The target is a polynucleotide kinase from Hyphomicrobiales.

Target sequence: MNMQAGADARIIYLDVDGVVTTVAYQRQAGRDRLNPVQVARVAALVREFDARVVVSSTWRVDDCRPTLIEAGLPETCFHPDWRTAILPTSRDAETGAMRPAEQAGRGDEISEHATRNRITRYLILDDVEVGPAHAGRHVRPMAECGLSEADGILARRLLAGMADAPPRMGRAGTVPSSVDLRSRRD

Starting minibinder: MSFPERFNEFDLLLLEAFEGEDAEDKAEYYAKQEQLYKALKRYSDAEELGEGGEMPPEEAREEMDESKEQISDVLGVPFEEVEEILA

In silico complex, binder last:
């Protein structure tokens, strides 16, 4: 068992629509259904890297964690601060509605969460652009297809390539990662 | 195979053409992934329209063949390999 209680955890910032569910999937499986194959790909990353999940999706307006767990995420995988904040720039000034993801401040919301929690090792799974501040940390599925096996391989490579440097002054704080996760069958 | 399953198969082949270091050039991979998606959608639409009688069978076959050629070109794999995956 790995006792890296002092090492910072790798974080996965997870979108939902266009990543672990799609319009086509919900048309066949029902409204608000998540695709268990795509969720399993995220779960495999969580298990391999002892990663923690933070939800960056519009689904985070409500507590969507039970839905993600039902679809296959480990119950213990969520970061204590499990969702990014909804910044004012993510709303349409005229209607008050959440902006479309490609116009929203998704990247700013992720930056705010990462700064507040002192996170330096993270991956973004999101079907839209998140800005140059996140270069090298973003896997972007085709929204119509969701997270593919190839996307999962790329995500794994990015997570594996993140430095295992010891915690240092000025970095995101060390978050213990104590869960001994095993790979699951797909 | 459903459309997402077909796309997944081809997307894996595309990713293999980009080795670890090459896969970090995300702009080229994603540009080709988009081309792959469009070609497969074209194939799938023609297949559905031909089976539904909304497109003449000869026209549907021609459209599907052209789409397979596009997939072959994007991936850099033989046309016959594309046919095996779609079979």
């Amino acid at each position: 068992m790995n006792m890296q209680a002092g090492a910072d955890a790798r974080i996965i910032y997870l979108d939902v629509d266009g990543v672990v569910t799609t319009v086509a999937y919900q048309r066949q499986a029902g409204r608000d259904r998540l695709n268990p194959v795509q969720v399993a790909r995220v779960a495999a990353l969580v298990r391999e890297f002892d990663a923690r999940v933070v939800v960056s999706s519009t689904w985070r307006v409500d507590d969507c964690r039970p839905t993600l767990i039902e679809a296959g995420l480990p119950e213990t995988c969520f970061h204590p601060d499990w969702r990014t904040a909804i910044l004012p720039t993510s709303r349409d000034a005229e209607t008050g509605a959440m902006r479309p993801a490609e116009q929203a401040g998704r990247g700013d919301e992720i930056s705010e969460h990462a700064t507040r929690n002192r996170i330096t090792r993270y991956l973004i799974l999101d079907d839209v652009e998140v800005g140059p501040a996140h270069a090298g940390r973003h896997v972007r599925p085709m929204a119509e297809c969701g997270l593919s096996e190839a996307d999962g391989i790329l995500a794994r490579r990015l997570l594996a390539g993140m430095a295992d440097a010891p915690p240092r002054m000025g970095r995101a704080g060390t978050v213990p990662s104590s869960v001994d996760l095993r790979s699951r069958r797909d | 195979m459903s459309f997402p399953e077909r796309f997944n198969e081809f997307d894996l082949l595309l990713l293999e053409a980009f080795e670890g270091e090459d896969a970090e050039d995300k702009a080229e991979y994603y540009a080709k992934q988009e081309q792959l998606y469009k070609a497969l959608k074209r194939y799938s639409d023609a297949e559905e329209l031909g089976e539904g009688g909304e497109m003449p069978p000869e026209e549907a076959r021609e459209e599907m063949d052209e789409s397979k050629e596009q997939i072959s070109d994007v991936l850099g794999v033989p046309f016959e390999e594309v046919e095996e995956i779609l079979a």

All structures and outcomes here are computed predictions, and none has been confirmed by experiment.

## Round 1: L12K/K26Q/E34F

The binder's L12 rests against target E149 and A150, while its K26 grazes G136, L154 and L158, and its E34 grazes M142. What does L12K/K26Q/E34F do?

Result: The modelled interaction gets far weaker, so the starting design remains the template on which edits are made. The binder cannot be placed reliably, leaving no contacts to show which edit is responsible.

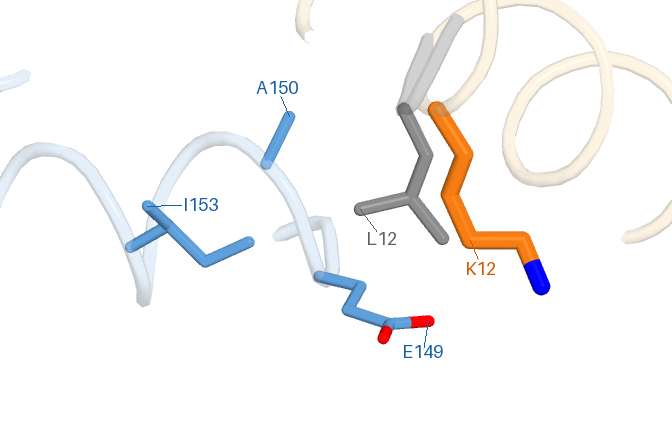
L12K near target E149, A150 and I153, with the old side chain gray, the new one orange and target residues blue. Each close-up shows one of several predicted models, with close polar atoms joined by dashes; the text counts only contacts that most of the models share.

## Round 2: Y30R

Y30, on the binder's second helix, lies against target R140 and hydrogen bonds to its backbone. How does Y30R fare beside another arginine?

Result: It scores far above the template and replaces it. R30 keeps both contacts and also reaches target M142. Its long, flexible chain may cover enough extra surface to outweigh the nearby like charge.

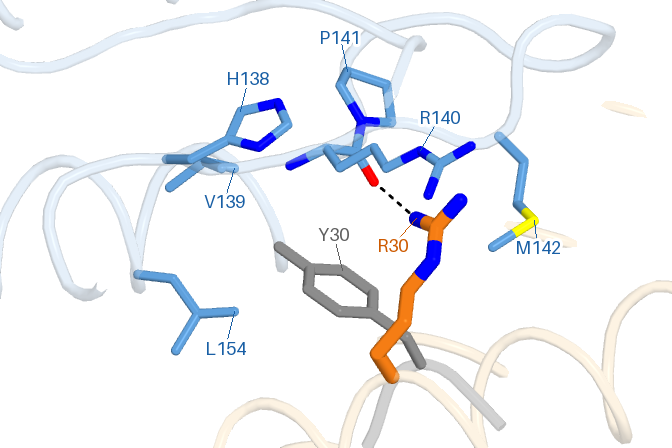
Y30R among target H138, R140, M142 and L154.

## Round 3: E21V/A23E/K26L

The binder's loop residue E21 has no lasting contact, while its A23 and K26 only brush target L154 and L158, respectively. What follows from E21V/A23E/K26L?

Result: The modelled interaction gets stronger, and all three edits carry forward. The binder shifts, bringing V21 against target R157 and L158, E23 against A135, and L26 against G136 and L154. Binder F18 gains a backbone hydrogen bond to target R157, though R30 loses its bond to R140. Covering the target's leucines with nonpolar side chains plausibly helps, but no edit can be credited alone.

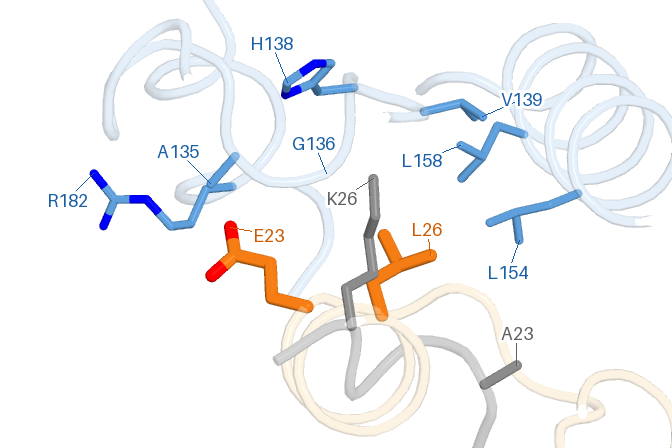
K26L and A23E near target A135, G136, L154 and L158.

## Round 4: E19S

The binder's loop residue E19 makes only glancing contact with target R157. Does removing its charge with E19S matter?

Result: The design scores about level with the template, which stays. Although the binder shifts, S19 still only skims R157, suggesting that the acid contributes little.

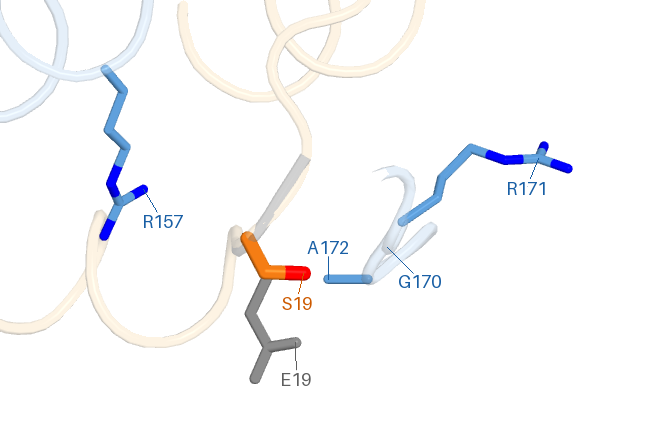
E19S near target R157 and R171, with the old binder overlaid on the new pose.

## Round 5: L15A

L15, on the binder's first helix, sits against target A150 and I153. What happens when L15A shortens it?

Result: The modelled interaction gets weaker, and L15 stays. A15 still touches A150 and makes a backbone hydrogen bond to target R157, but it no longer reaches I153. This nonpolar patch probably needs a larger side chain to cover it.

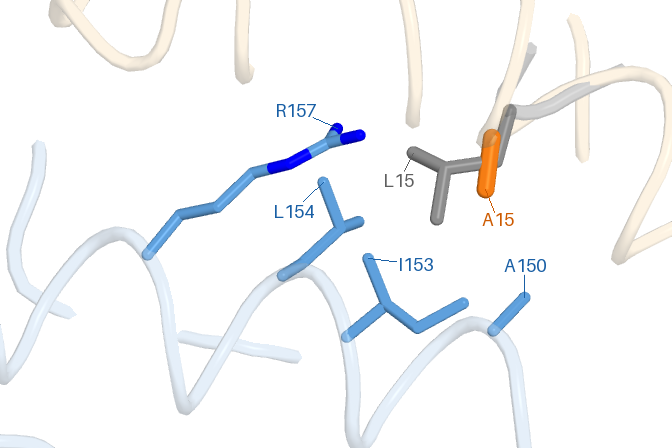
L15A facing target A150, I153, L154 and R157.

## Round 6: P4F/Y29T/E34V

Binder P4 grazes target C145, Y29 leans on target L154, and E34 meets target M142. Where does P4F/Y29T/E34V land?

Result: There is little change, and the template stands. F4 contacts target A24 and C145, V34 keeps M142, and T29 lets go of L154. As the binder shifts, it gains and loses other contacts too, so opposing effects may cancel.

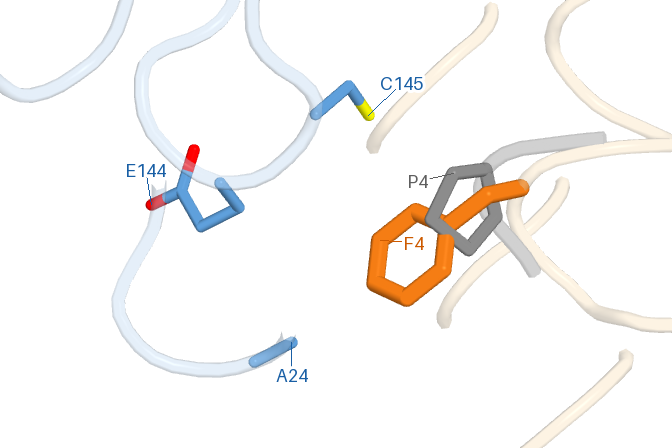
P4F beside target A24, E144 and C145.

## Round 7: F18L

The binder's F18 hydrogen bonds to target R157 through its own backbone. Can F18L make a difference by changing the side chain?

Result: It scores above the template and carries forward. L18 keeps the same bond. Elsewhere, binder L15 reaches target L154, and binder N8 trades a hydrogen bond to the backbone of E149 for one to that of A150. Binder D11 and Q33 lose hydrogen bonds. Leucine may let the first helix settle differently, though its own contacts don't explain the gain.

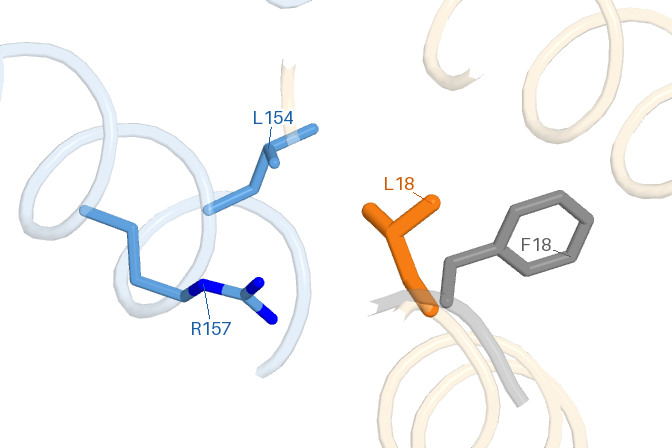
F18L near target L154 and R157, with the old binder overlaid on the new pose.

## Round 8: L15R

Binder L15 now covers target A150, I153 and L154. What does a long, charged side chain do here, in L15R?

Result: The modelled interaction gets far weaker, and the edit is dropped. R15 retains A150 and L154 but loses I153 and sits close to target R157. A charge on a nonpolar patch, beside a like charge, is the likely problem.

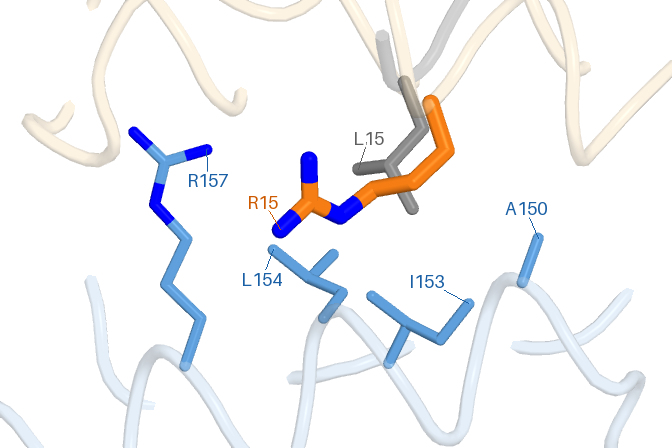
L15R opposite target A150, I153, L154 and R157.

## Round 9: L12K/E24Y/Y37I

Binder L12 touches target E149 and A150, and binder E24 has no consistent partner. Binder Y37 rests on target M142 and hydrogen bonds to E144. How does L12K/E24Y/Y37I compare?

Result: It falls far below the template and is set aside. K12 forms a salt bridge with E149 but leaves A150, I37 keeps M142 without the hydrogen bond, and Y24 remains unengaged. Either loss could matter, and the new salt bridge does not rescue the combination.

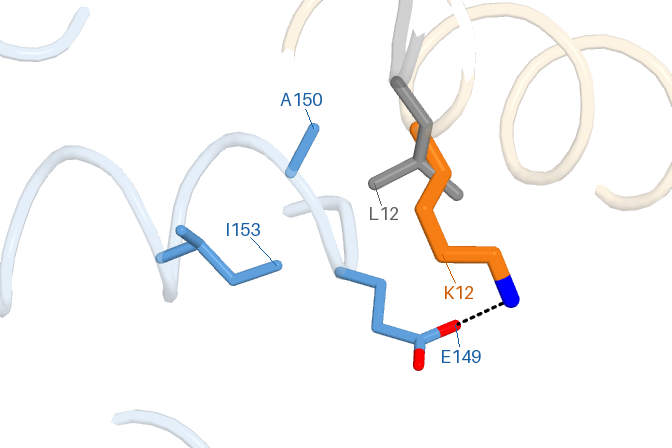
L12K beside target E149, A150 and I153.

## Round 10: E23F

The binder's E23 lies against target A135. What comes of placing an aromatic ring there with E23F?

Result: The modelled interaction weakens, so E23 stays. F23 finds no stable contact, while binder L18 loses its bond to target R157 and V21 leaves L158. The bulky ring may disturb how the neighboring loop sits.

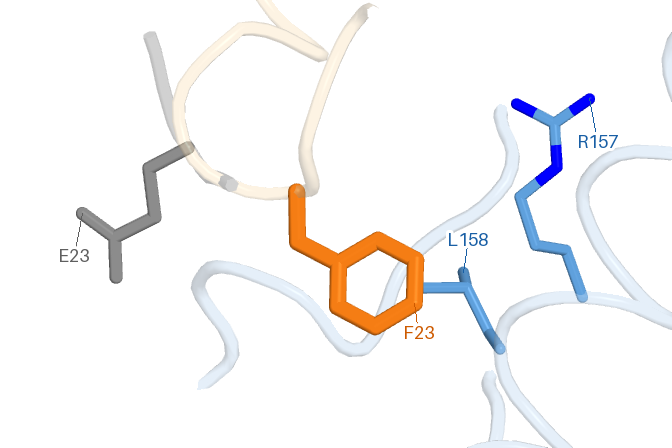
E23F with target R157 and L158, the old binder overlaid on the new pose.

## Round 11: A27M

A27, on the binder's second helix, has no regular contact with the target. Does extending it with A27M change anything?

Result: It scores about the same, and the template is kept. M27 finds no partner either. Binder R30 gains a salt bridge with target E129, without evident benefit.

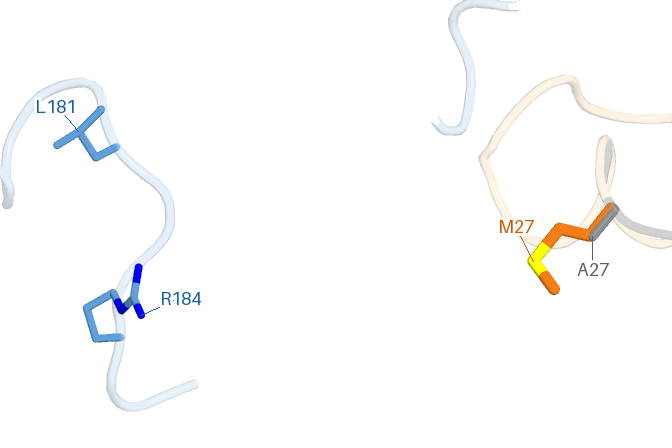
A27M with target L181 and R184.

## Round 12: L12Y/L18Y/V21I

Binder L12 meets target E149 and A150, the backbone of L18 bonds to target R157, and V21 touches target L158. What if L12Y/L18Y/V21I enlarges all three?

Result: The design scores below the template and is discarded. Y12 moves from E149 and A150 to target I153, Y18 keeps its bond, and I21 adds target L154. The move at position 12 or the return of a ring at 18 could be costly, but the edits are not tested separately.

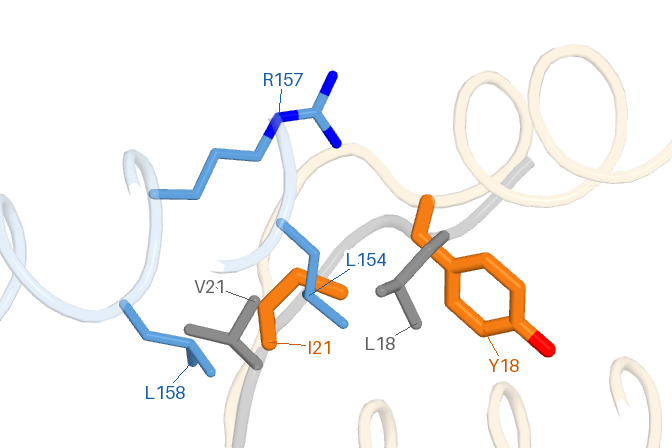
V21I and L18Y near target L154, R157 and L158.

## Round 13: L12I

Binder L12 still lies against target E149 and A150. How does L12I, with the same size but different branching, perform?

Result: The modelled interaction is essentially unchanged, and L12 stays. I12 holds both contacts, suggesting that either aliphatic shape fits. The template's salt bridge between binder E34 and target R140 disappears at no apparent cost.

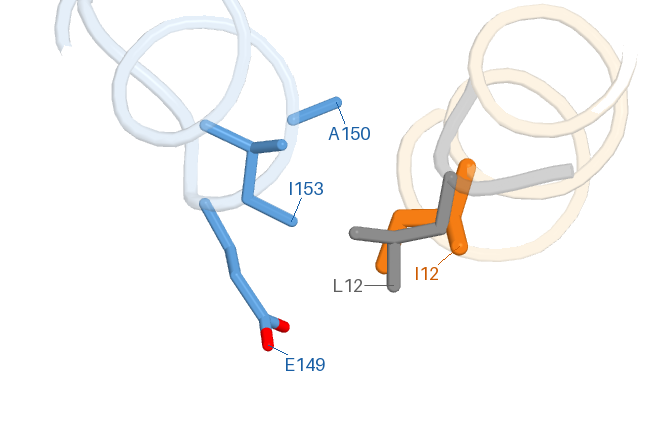
L12I next to target E149, A150 and I153.

## Round 14: E24D/E34I/Y37L

Binder E24 has no steady partner, E34 pairs with target R140, and Y37 contacts target M142 and E144. What is the effect of E24D/E34I/Y37L?

Result: The modelled interaction gets weaker, and the template holds. D24 stays unengaged, I34 loses the salt bridge and only brushes M142, and L37 keeps M142 but cannot hydrogen bond to E144. Since round 13 tolerates losing that salt bridge, Y37 is the likelier source of the drop, though nothing isolates it.

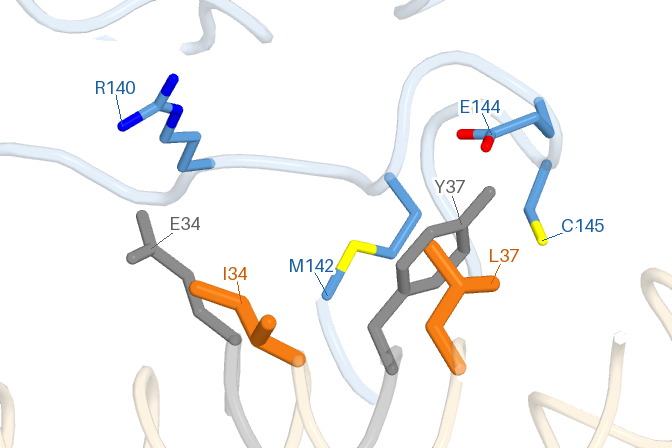
Y37L and E34I near target R140, M142, E144 and C145.

## Round 15: E23D

Binder E23 contacts target A135. What happens when E23D shortens it while keeping the charge?

Result: It scores on a par with the template, which is retained. D23 still reaches A135, so either acid seems to fit where phenylalanine does not.

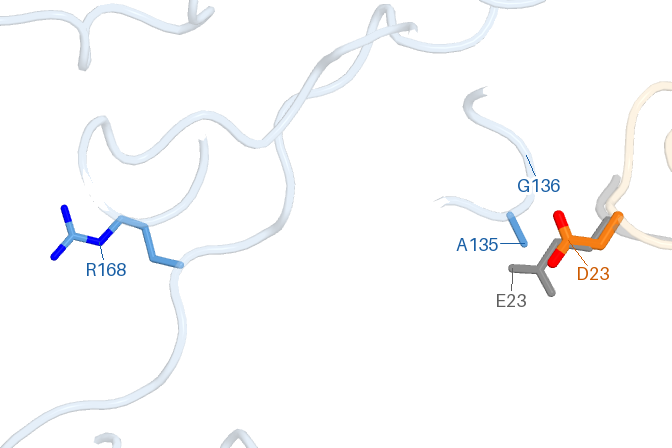
E23D beside target A135, G136 and R168.

## Round 16: E19L

Binder E19 just skims target R157. Does making it nonpolar with E19L have an effect?

Result: The modelled interaction stays about the same, and E19 is kept. L19 makes similarly faint contact, which agrees with round 4 in suggesting a tolerant position.

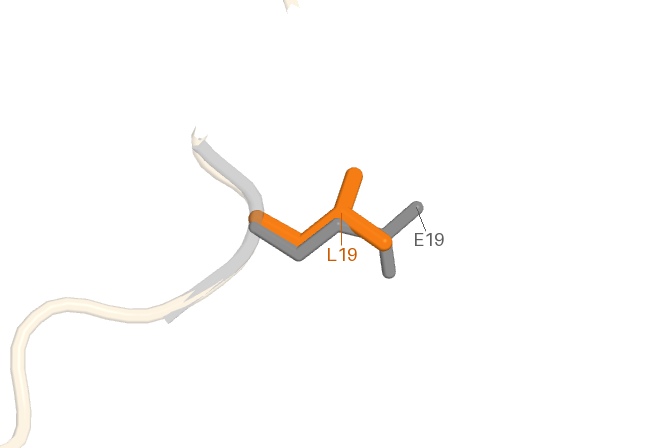
E19L, with no target residue close enough to be drawn.

## What the predictions favor

The best design comes from round 7 and carries F18L/E21V/A23E/K26L/Y30R. It scores far above the start, with a confidently predicted interface.

Final sequence: MSFPERFNEFDLLLLEALEGVDEEDLAEYRAKQEQLYKALKRYSDAEELGEGGEMPPEEAREEMDESKEQISDVLGVPFEEVEEILA

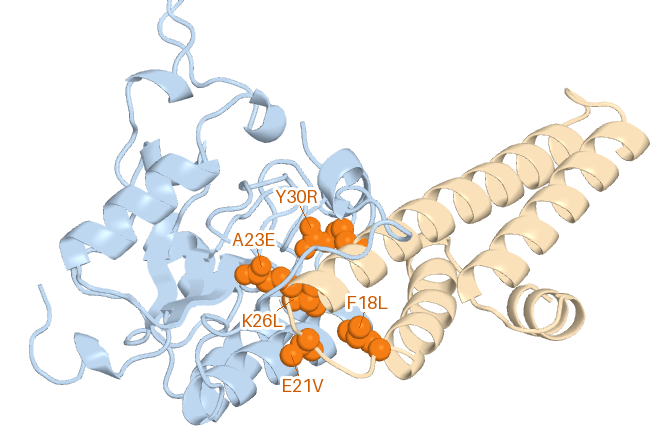
The final complex, with the target pale blue, the binder pale orange and side chains that differ from the start as orange spheres.

The predictions favor medium-sized aliphatic side chains along the target helix bearing A150, I153, L154 and L158. On the binder, that means leucine at 15, leucine or isoleucine at 12, and leucine over phenylalanine at 18. Binder V21 and L26 extend this cover, although their benefit is seen only together with E23.

Along the target loop from H138 to C145, arginine at binder position 30 gives the largest predicted gain from a single edit. In the final model it lies against target R140 and hydrogen bonds to the backbone of H138. Binder Y37 appears worth keeping for its contacts with target M142 and E144. Binder F3 and F7 also touch this loop, but neither is tested.

The predictions disfavor alanine or arginine at binder position 15 and phenylalanine at 23, where either acid fits. Lysine or tyrosine at 12 is suspect, though tried only in combinations. The edits at 19 and 27 make little difference, and an added salt bridge is no guarantee of a stronger modelled interaction.